# Design review: an antibody Fv against a Cro/C1-type helix-turn-helix protein

The target was a Cro/C1-type HTH DNA-binding domain-containing protein from Lachnospiraceae bacterium XBB1006, possibly a single domain of it. The site combined helical surface with neighbouring loops.

Target sequence: MAEDFISKRIQQILSERNWSTYRLVKECGCSRNSVYNAVSGEHDIQVSTLFSICEALNITVTEFFHADPETEIVKTEQEKLLLQSFRSMGEDSRLRMMGYVQALADEENRKRDK

Starting Fv: VH: QVQLQQSRAELARPGASVKMSCKASGYTFTNYSIQWVKQRPGQALEWIGYIKPLSGTTKNNQKFKDKATLTADKSSSTAYMQLSSLTSDDSAVYYCARIFSDESYWGQGTTLTVSS VL: DIVLTQSPAILSVTPGDSVSLSCRASQSIEEALHWYQQRSHESPRLLITYADFLASGIPSRFSGNGSGTDFTLNINSVETEDFGMYFCQQVSNYPKTFGGGTKLEIK

Co-folded model of the target and the binder:
Amino acid sequence: MAEDFISKRIQQILSERNWSTYRLVKECGCSRNSVYNAVSGEHDIQVSTLFSICEALNITVTEFFHADPETEIVKTEQEKLLLQSFRSMGEDSRLRMMGYVQALADEENRKRDK
Amino acid sequence: QVQLQQSRAELARPGASVKMSCKASGYTFTNYSIQWVKQRPGQALEWIGYIKPLSGTTKNNQKFKDKATLTADKSSSTAYMQLSSLTSDDSAVYYCARIFSDESYWGQGTTLTVSS
Amino acid sequence: DIVLTQSPAILSVTPGDSVSLSCRASQSIEEALHWYQQRSHESPRLLITYADFLASGIPSRFSGNGSGTDFTLNINSVETEDFGMYFCQQVSNYPKTFGGGTKLEIK
């Protein structure tokens, strides 16, 4: 199979953001030729180039390789702890927690509408 | 030093096929793509496509999709281009090249003459 | 396909003159344009990569500029070895395409 996941994934992210390759060059600390090659896939890229591109795109390497839109990436330690706590709860506690979360969310929306 | 040595001139009849070669030396063959370019006498250059020797992946100009087939042999560090169903329009000089970053290395060209 | 139009088709100059060669793209290619030189009976060689970056081993009398659709190759003080064909190539979109060329010849 003629596949170049890295270049296709970079192109996908640029398309989603409506960025040109030129924009990525300006954001990246790596050479112009390295960025254009990474997007085209014409030559293999160095891992350091991939890391620099991820930094310019403000994503982690994990997020780069995770192209599944049906899942969410946990971004903060607070989010991680919340999810871990929820998973450790029994069904009754989970229902109570979801109710509390909804009440807090409703209160925050009320504040924002004022 | 990087060199691309192309096979000798070819004379062919219409409807035949030819396979020309591009032998690389002076670098790690599998690290770089090989481009192929056509130039008819007195005319501009025309991009045919490239091959990535490590994976065998190709990218072809649609105009050459049914005309040119690009392959590579890693063990001999040689890229190949086969031209099929030849017509007089295929008479040209064909170049292989390694073009990356701020450097280019070109073969000397293989002249193909297709005569009835 | 992106069409590149080079002008003039022929440029006649005396050694020591400074010249500019034009390449115009049918749509924006941002900075993704290369310049090549081809002397008589020789293979092409890369002069400029990505509009303005000088290729390895190319004399500093060569320079490039432009972005979008309009690009220029400059040769400051033409030398006798500079006569020949000059091609631009876009590498923004597949298929990669070349301009028709400008012949730089002695006046």

Nothing here was measured; every structure and outcome was predicted. Numbering is sequential along each chain, and binder residues are marked heavy or light.

Initially, the heavy chain mainly engaged the target loop G41 to D44, while the light chain lay against target Y22, R32, N33 and Y36.

## The aromatic contacts

Round 1 combined heavy F100W and light Y50W, and the variant was dropped, predicted to bind worse than the start. Heavy F100 had rested on target N37 and H43, and light Y50 on target R32, N33 and Y36. Tryptophan may have been too bulky at either position, but the variant could not be placed reliably.

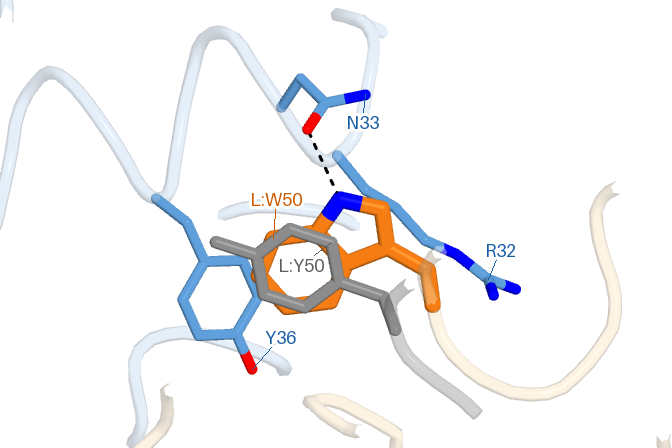
Light Y50W beside target R32, N33 and Y36, with the old side chain gray, the new one orange and target residues blue. The close-ups each come from a single predicted structure, whose polar contacts are dashed; the description keeps to bonds found in a majority of the models.

Round 2 introduced heavy F100Y, light E30Y and light F53E, which won by a wide margin on predicted affinity and became the current lead. Light E53 replaced a glancing contact with a salt bridge to target R32. Light Y30 gave up the glutamate's hydrogen bonds and laid its ring against target S20 and Y22, while heavy Y100 kept the phenylalanine's partners. Charge pairing and broader packing plausibly helped, though no mutation was isolated.

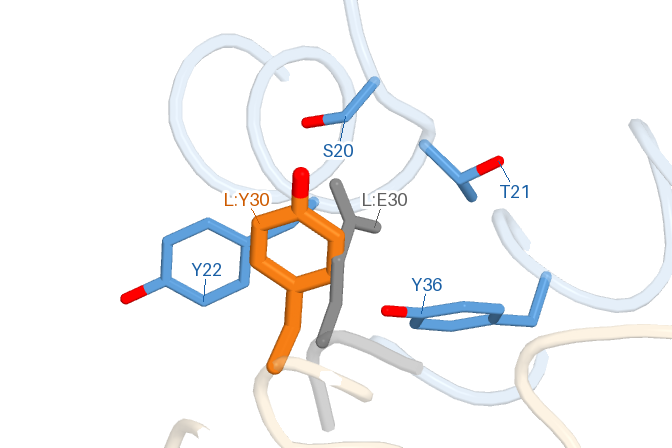
Light E30Y beside target S20, T21, Y22 and Y36.

With round 3's heavy Y100F and light Y30M, predicted binding was compromised. Heavy F100 still met target N37 and H43, but light M30 reached only target Y22, losing S20. Polar contacts to target E3 and E42 also disappeared elsewhere. At least one of the tyrosines evidently mattered.

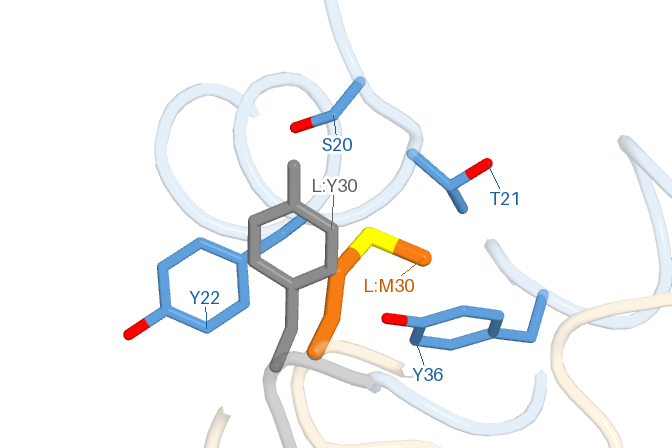
Light Y30M beside target S20, T21, Y22 and Y36.

## The charged patches and CDR-L1

Round 4's heavy K52H, heavy T57N and light D52Q were flagged as probably far looser than the current lead. Heavy K52 had formed salt bridges with target E3 and D44, heavy T57 had hydrogen-bonded to target E3, and light D52 had paired with target R32. No dependable complex emerged, perhaps because complementary charge was removed from both sides of the site.

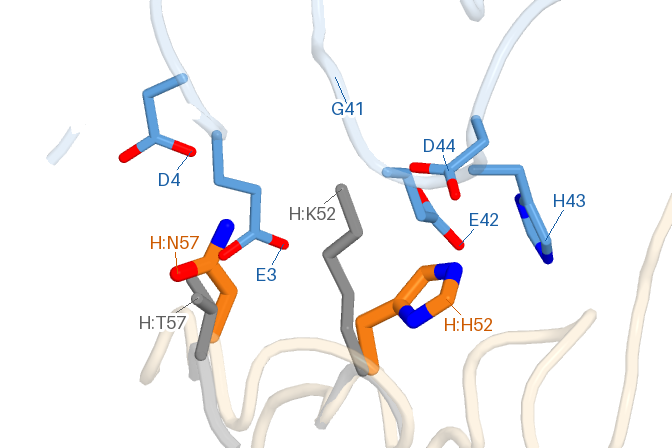
Heavy K52H and T57N, overlaid on the earlier pose, near target E3, G41, E42 and D44.

Introducing heavy S101N, light Y30I and light A32M in round 5 was expected to weaken binding sharply. Heavy N101 touched target N33 without the former backbone hydrogen bond, and light I30 lost target S20. Light M32 met only target Y36, as alanine had, so its extra bulk bought no new partner.

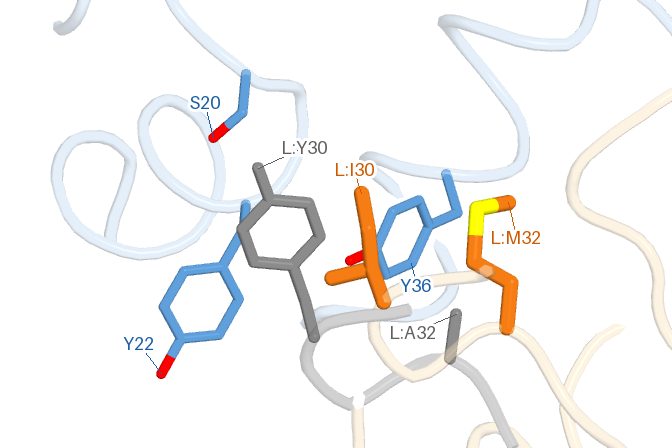
Light Y30I and A32M beside target S20, Y22 and Y36.

The light Y30W and Y50S variant of round 6 was dropped, with far worse predicted binding. It enlarged the ring facing target S20 and Y22 and removed the one spanning target R32, N33 and Y36. Serine could hardly cover that surface, although without a trustworthy pose the cause stayed open.

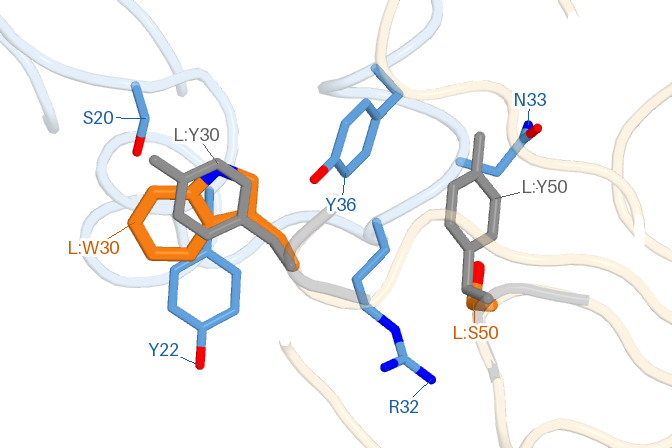
Light Y50S and Y30W, overlaid on the earlier pose, near target S20, Y22, R32, N33 and Y36.

In round 7, heavy I99V with light E31V won on predicted affinity and became the current lead. Light V31 stayed against target Y22 and R32 but surrendered the salt bridge to the latter. With light D52 and E53 already pairing with that arginine, a compact nonpolar group may have suited the neighbouring ring better. Heavy 99 only grazed the target before and after, but could have contributed.

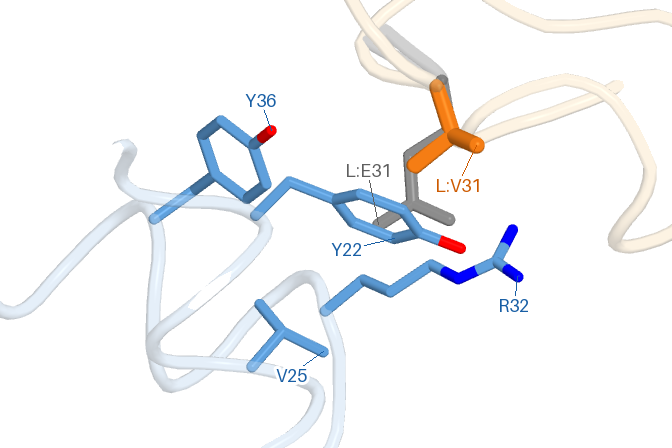
Light E31V beside target Y22, V25, R32 and Y36.

## The CDR3 loops

With heavy S101G alone, in round 8, predicted binding was severely compromised. The backbone hydrogen bond to target N33 vanished, and glycine merely brushed target Y36. Because that bond had not used the serine side chain, the likely explanation was indirect: serine may have held CDR-H3 in a suitable shape, which would also fit the bond's loss in the asparagine variant.

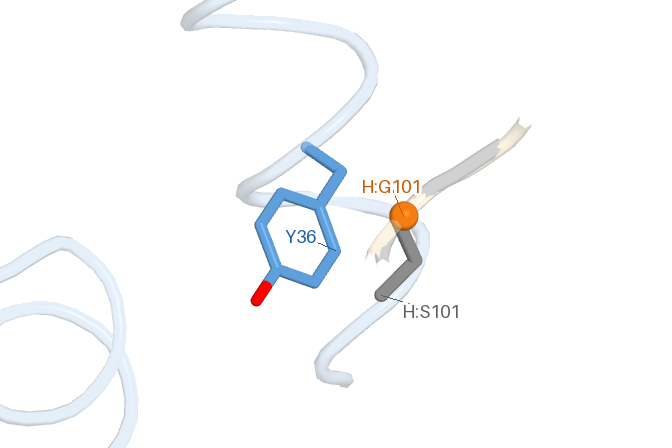
Heavy S101G near target Y36, with the old binder overlaid on the new pose.

Round 9 flagged light Y94R as probably much looser than the current lead. The tyrosine had leaned on target S40 and hydrogen-bonded to target E42. Arginine might have seemed a natural partner for that glutamate, yet the Fv adopted a different pose in which it only skimmed target D4. Favourable charge apparently could not replace the tyrosine's fit.

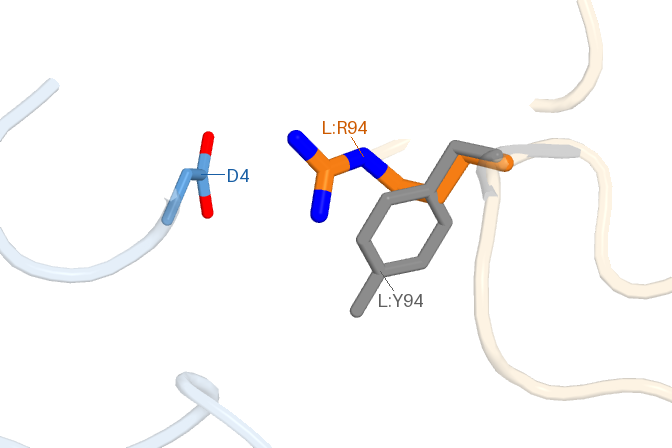
Light Y94R near target D4, with the old binder overlaid on the new pose.

## Around target E42 and R32

Introducing heavy S33K, Y50L and K52G in round 10 was predicted to weaken binding greatly. All three original residues had contacted target E42, with heavy S33 and K52 hydrogen-bonding to the loop's backbone and heavy K52 also pairing with target D44. No reliable pose remained, suggesting that a lysine elsewhere could not rebuild this arrangement.

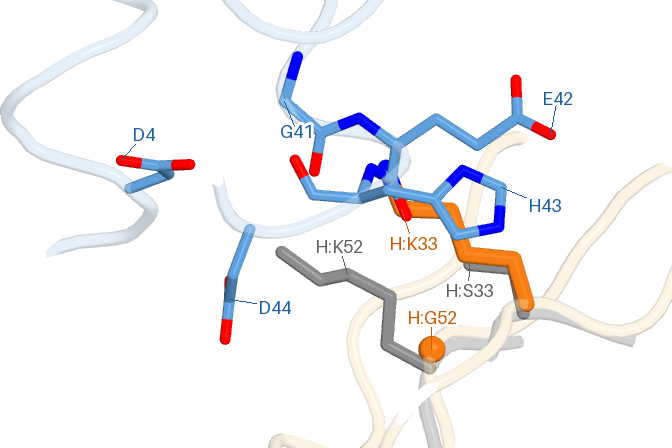
Heavy K52G and S33K, overlaid on the earlier pose, near target G41, E42, H43 and D44.

Round 11's light V31D and Y50Q variant was dropped, computed to bind far worse. Light D31 gained a salt bridge to target R32 and a hydrogen bond to target Y36, and light Q50 hydrogen-bonded to target N33. However, heavy Y100 and S101 both lost hold of that asparagine. The new polar contacts may not have repaid those losses and the missing ring.

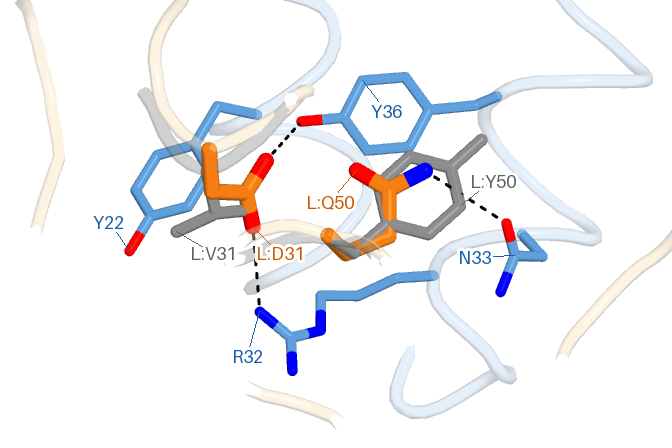
Light Y50Q and V31D beside target Y22, R32, N33 and Y36.

Against the current lead, round 12's heavy Y100R, light D52G and light Y94F lost heavily on predicted affinity. They removed, respectively, a ring against target N33 and H43, a carboxylate paired with target R32, and a hydroxyl suited to bonding target E42. The complex was too uncertain to apportion blame.

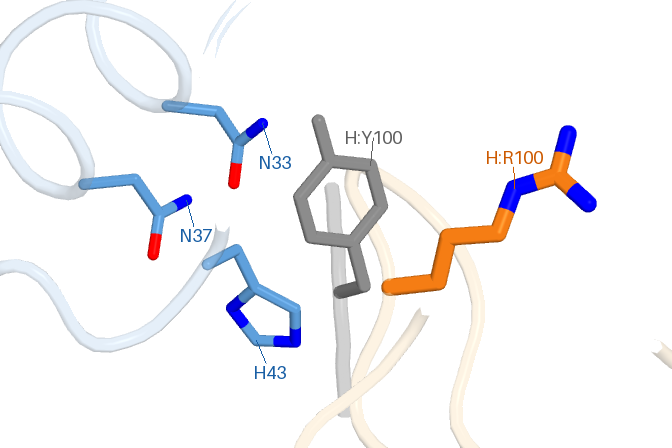
Heavy Y100R, overlaid on the earlier pose, near target N33, N37 and H43.

With heavy Y50H and K52R in round 13, modelled binding was badly compromised. Both original side chains had lain against target E42. The mutations preserved a ring and a positive charge, yet gave no credible pose, implying that this loop required particular dimensions as well as chemistry.

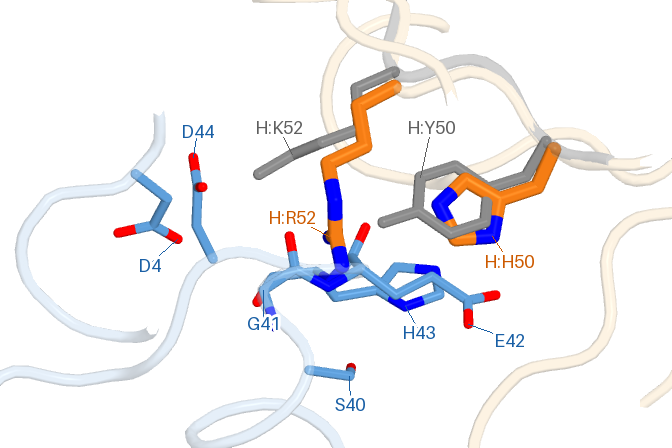
Heavy K52R and Y50H, overlaid on the earlier pose, near target G41, E42 and D44.

Round 14 flagged heavy Y50A and K52Q as probably far looser than the current lead. Alanine removed the ring beside target E42, and glutamine lacked the charge to pair with target D44. Placement was again unresolved, and the two effects could not be separated.

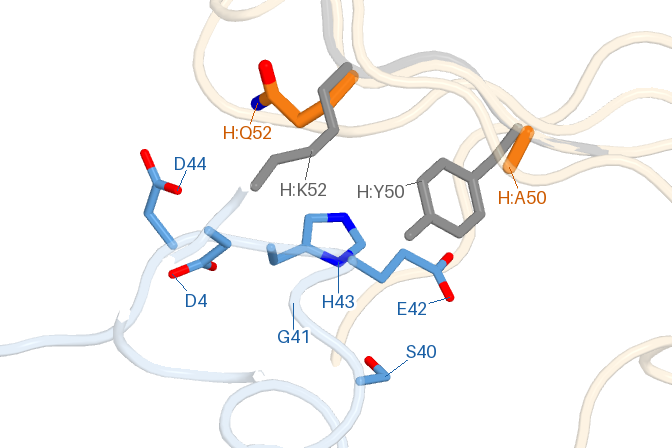
Heavy K52Q and Y50A, overlaid on the earlier pose, near target G41, E42 and D44.

## The light chain near target Y22 and Y36

Introducing light Y30N and E53T in round 15 was expected to weaken binding substantially. Light N30 kept target Y22 but lost S20, as methionine and isoleucine had. Light T53 made no lasting contact, forfeiting the salt bridge to target R32, and CDR-H3 lost its contacts with target N33. Any of these losses could have contributed.

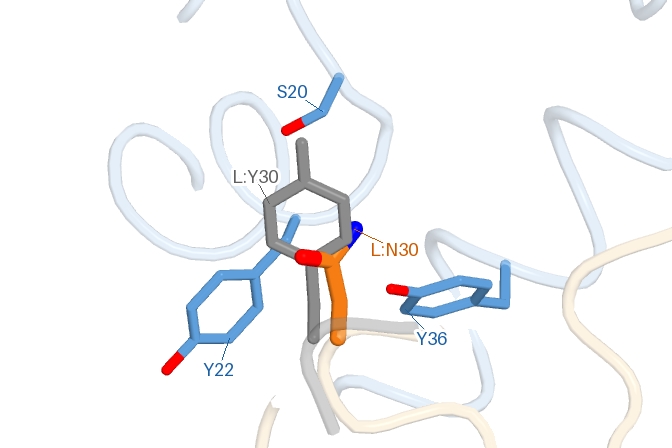
Light Y30N beside target S20, Y22 and Y36.

The light S92Q variant of round 16 was a keeper, predicted to bind better than the current lead. Serine had made no consistent contact, whereas glutamine hydrogen-bonded to target Y36. The gain belonged to this single mutation, probably because the longer side chain bridged a gap without disturbing other contacts.

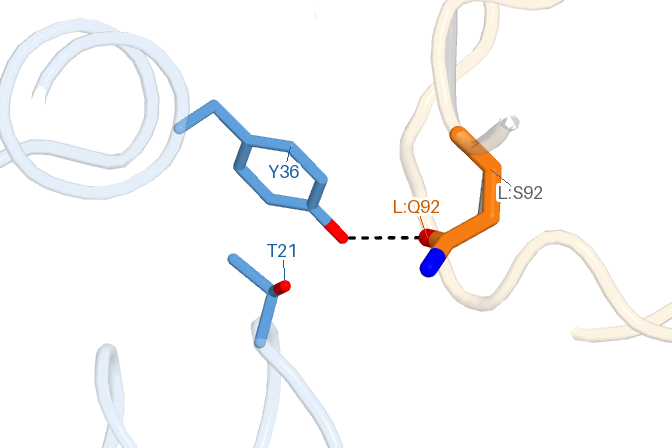
Light S92Q beside target T21 and Y36.

## The whole interface

The best design came from round 16 and carried heavy I99V and F100Y with light E30Y, E31V, F53E and S92Q. It was predicted to bind far better than the start, with a confidently modelled interface.

Final Fv: VH: QVQLQQSRAELARPGASVKMSCKASGYTFTNYSIQWVKQRPGQALEWIGYIKPLSGTTKNNQKFKDKATLTADKSSSTAYMQLSSLTSDDSAVYYCARVYSDESYWGQGTTLTVSS VL: DIVLTQSPAILSVTPGDSVSLSCRASQSIYVALHWYQQRSHESPRLLITYADELASGIPSRFSGNGSGTDFTLNINSVETEDFGMYFCQQVQNYPKTFGGGTKLEIK

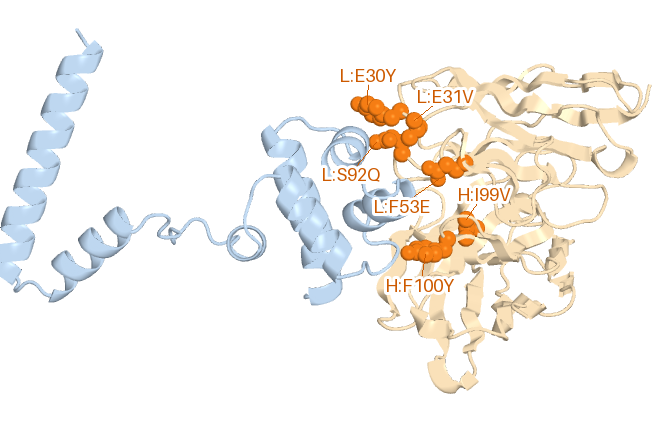
The final complex, with the target pale blue, the binder pale orange and side chains that differ from the start as orange spheres.

At the target's G41 to D44 loop, the predictions favoured a closely fitted set: small heavy S33, aromatic heavy Y50, and heavy K52 reaching target E3 and D44. Heavy Q35, light Y94 and light K96 supplied polar partners for target E42. Heavy Y100 covered target N33 and H43, with heavy S101 bonding through its backbone.

On the helical surface, they favoured tyrosines at light 30 and 50, a compact nonpolar residue at light 31, acids at light 52 and 53 for target R32, and glutamine at light 92 for target Y36. Most of these preferences rested on combined mutations.

The clearest things to avoid were glycine at heavy 101 and arginine at light 94, each tested alone. Every variant that replaced heavy Y50, heavy K52, light Y30, light Y50 or light D52 was also predicted to bind worse, even when the replacement looked conservative.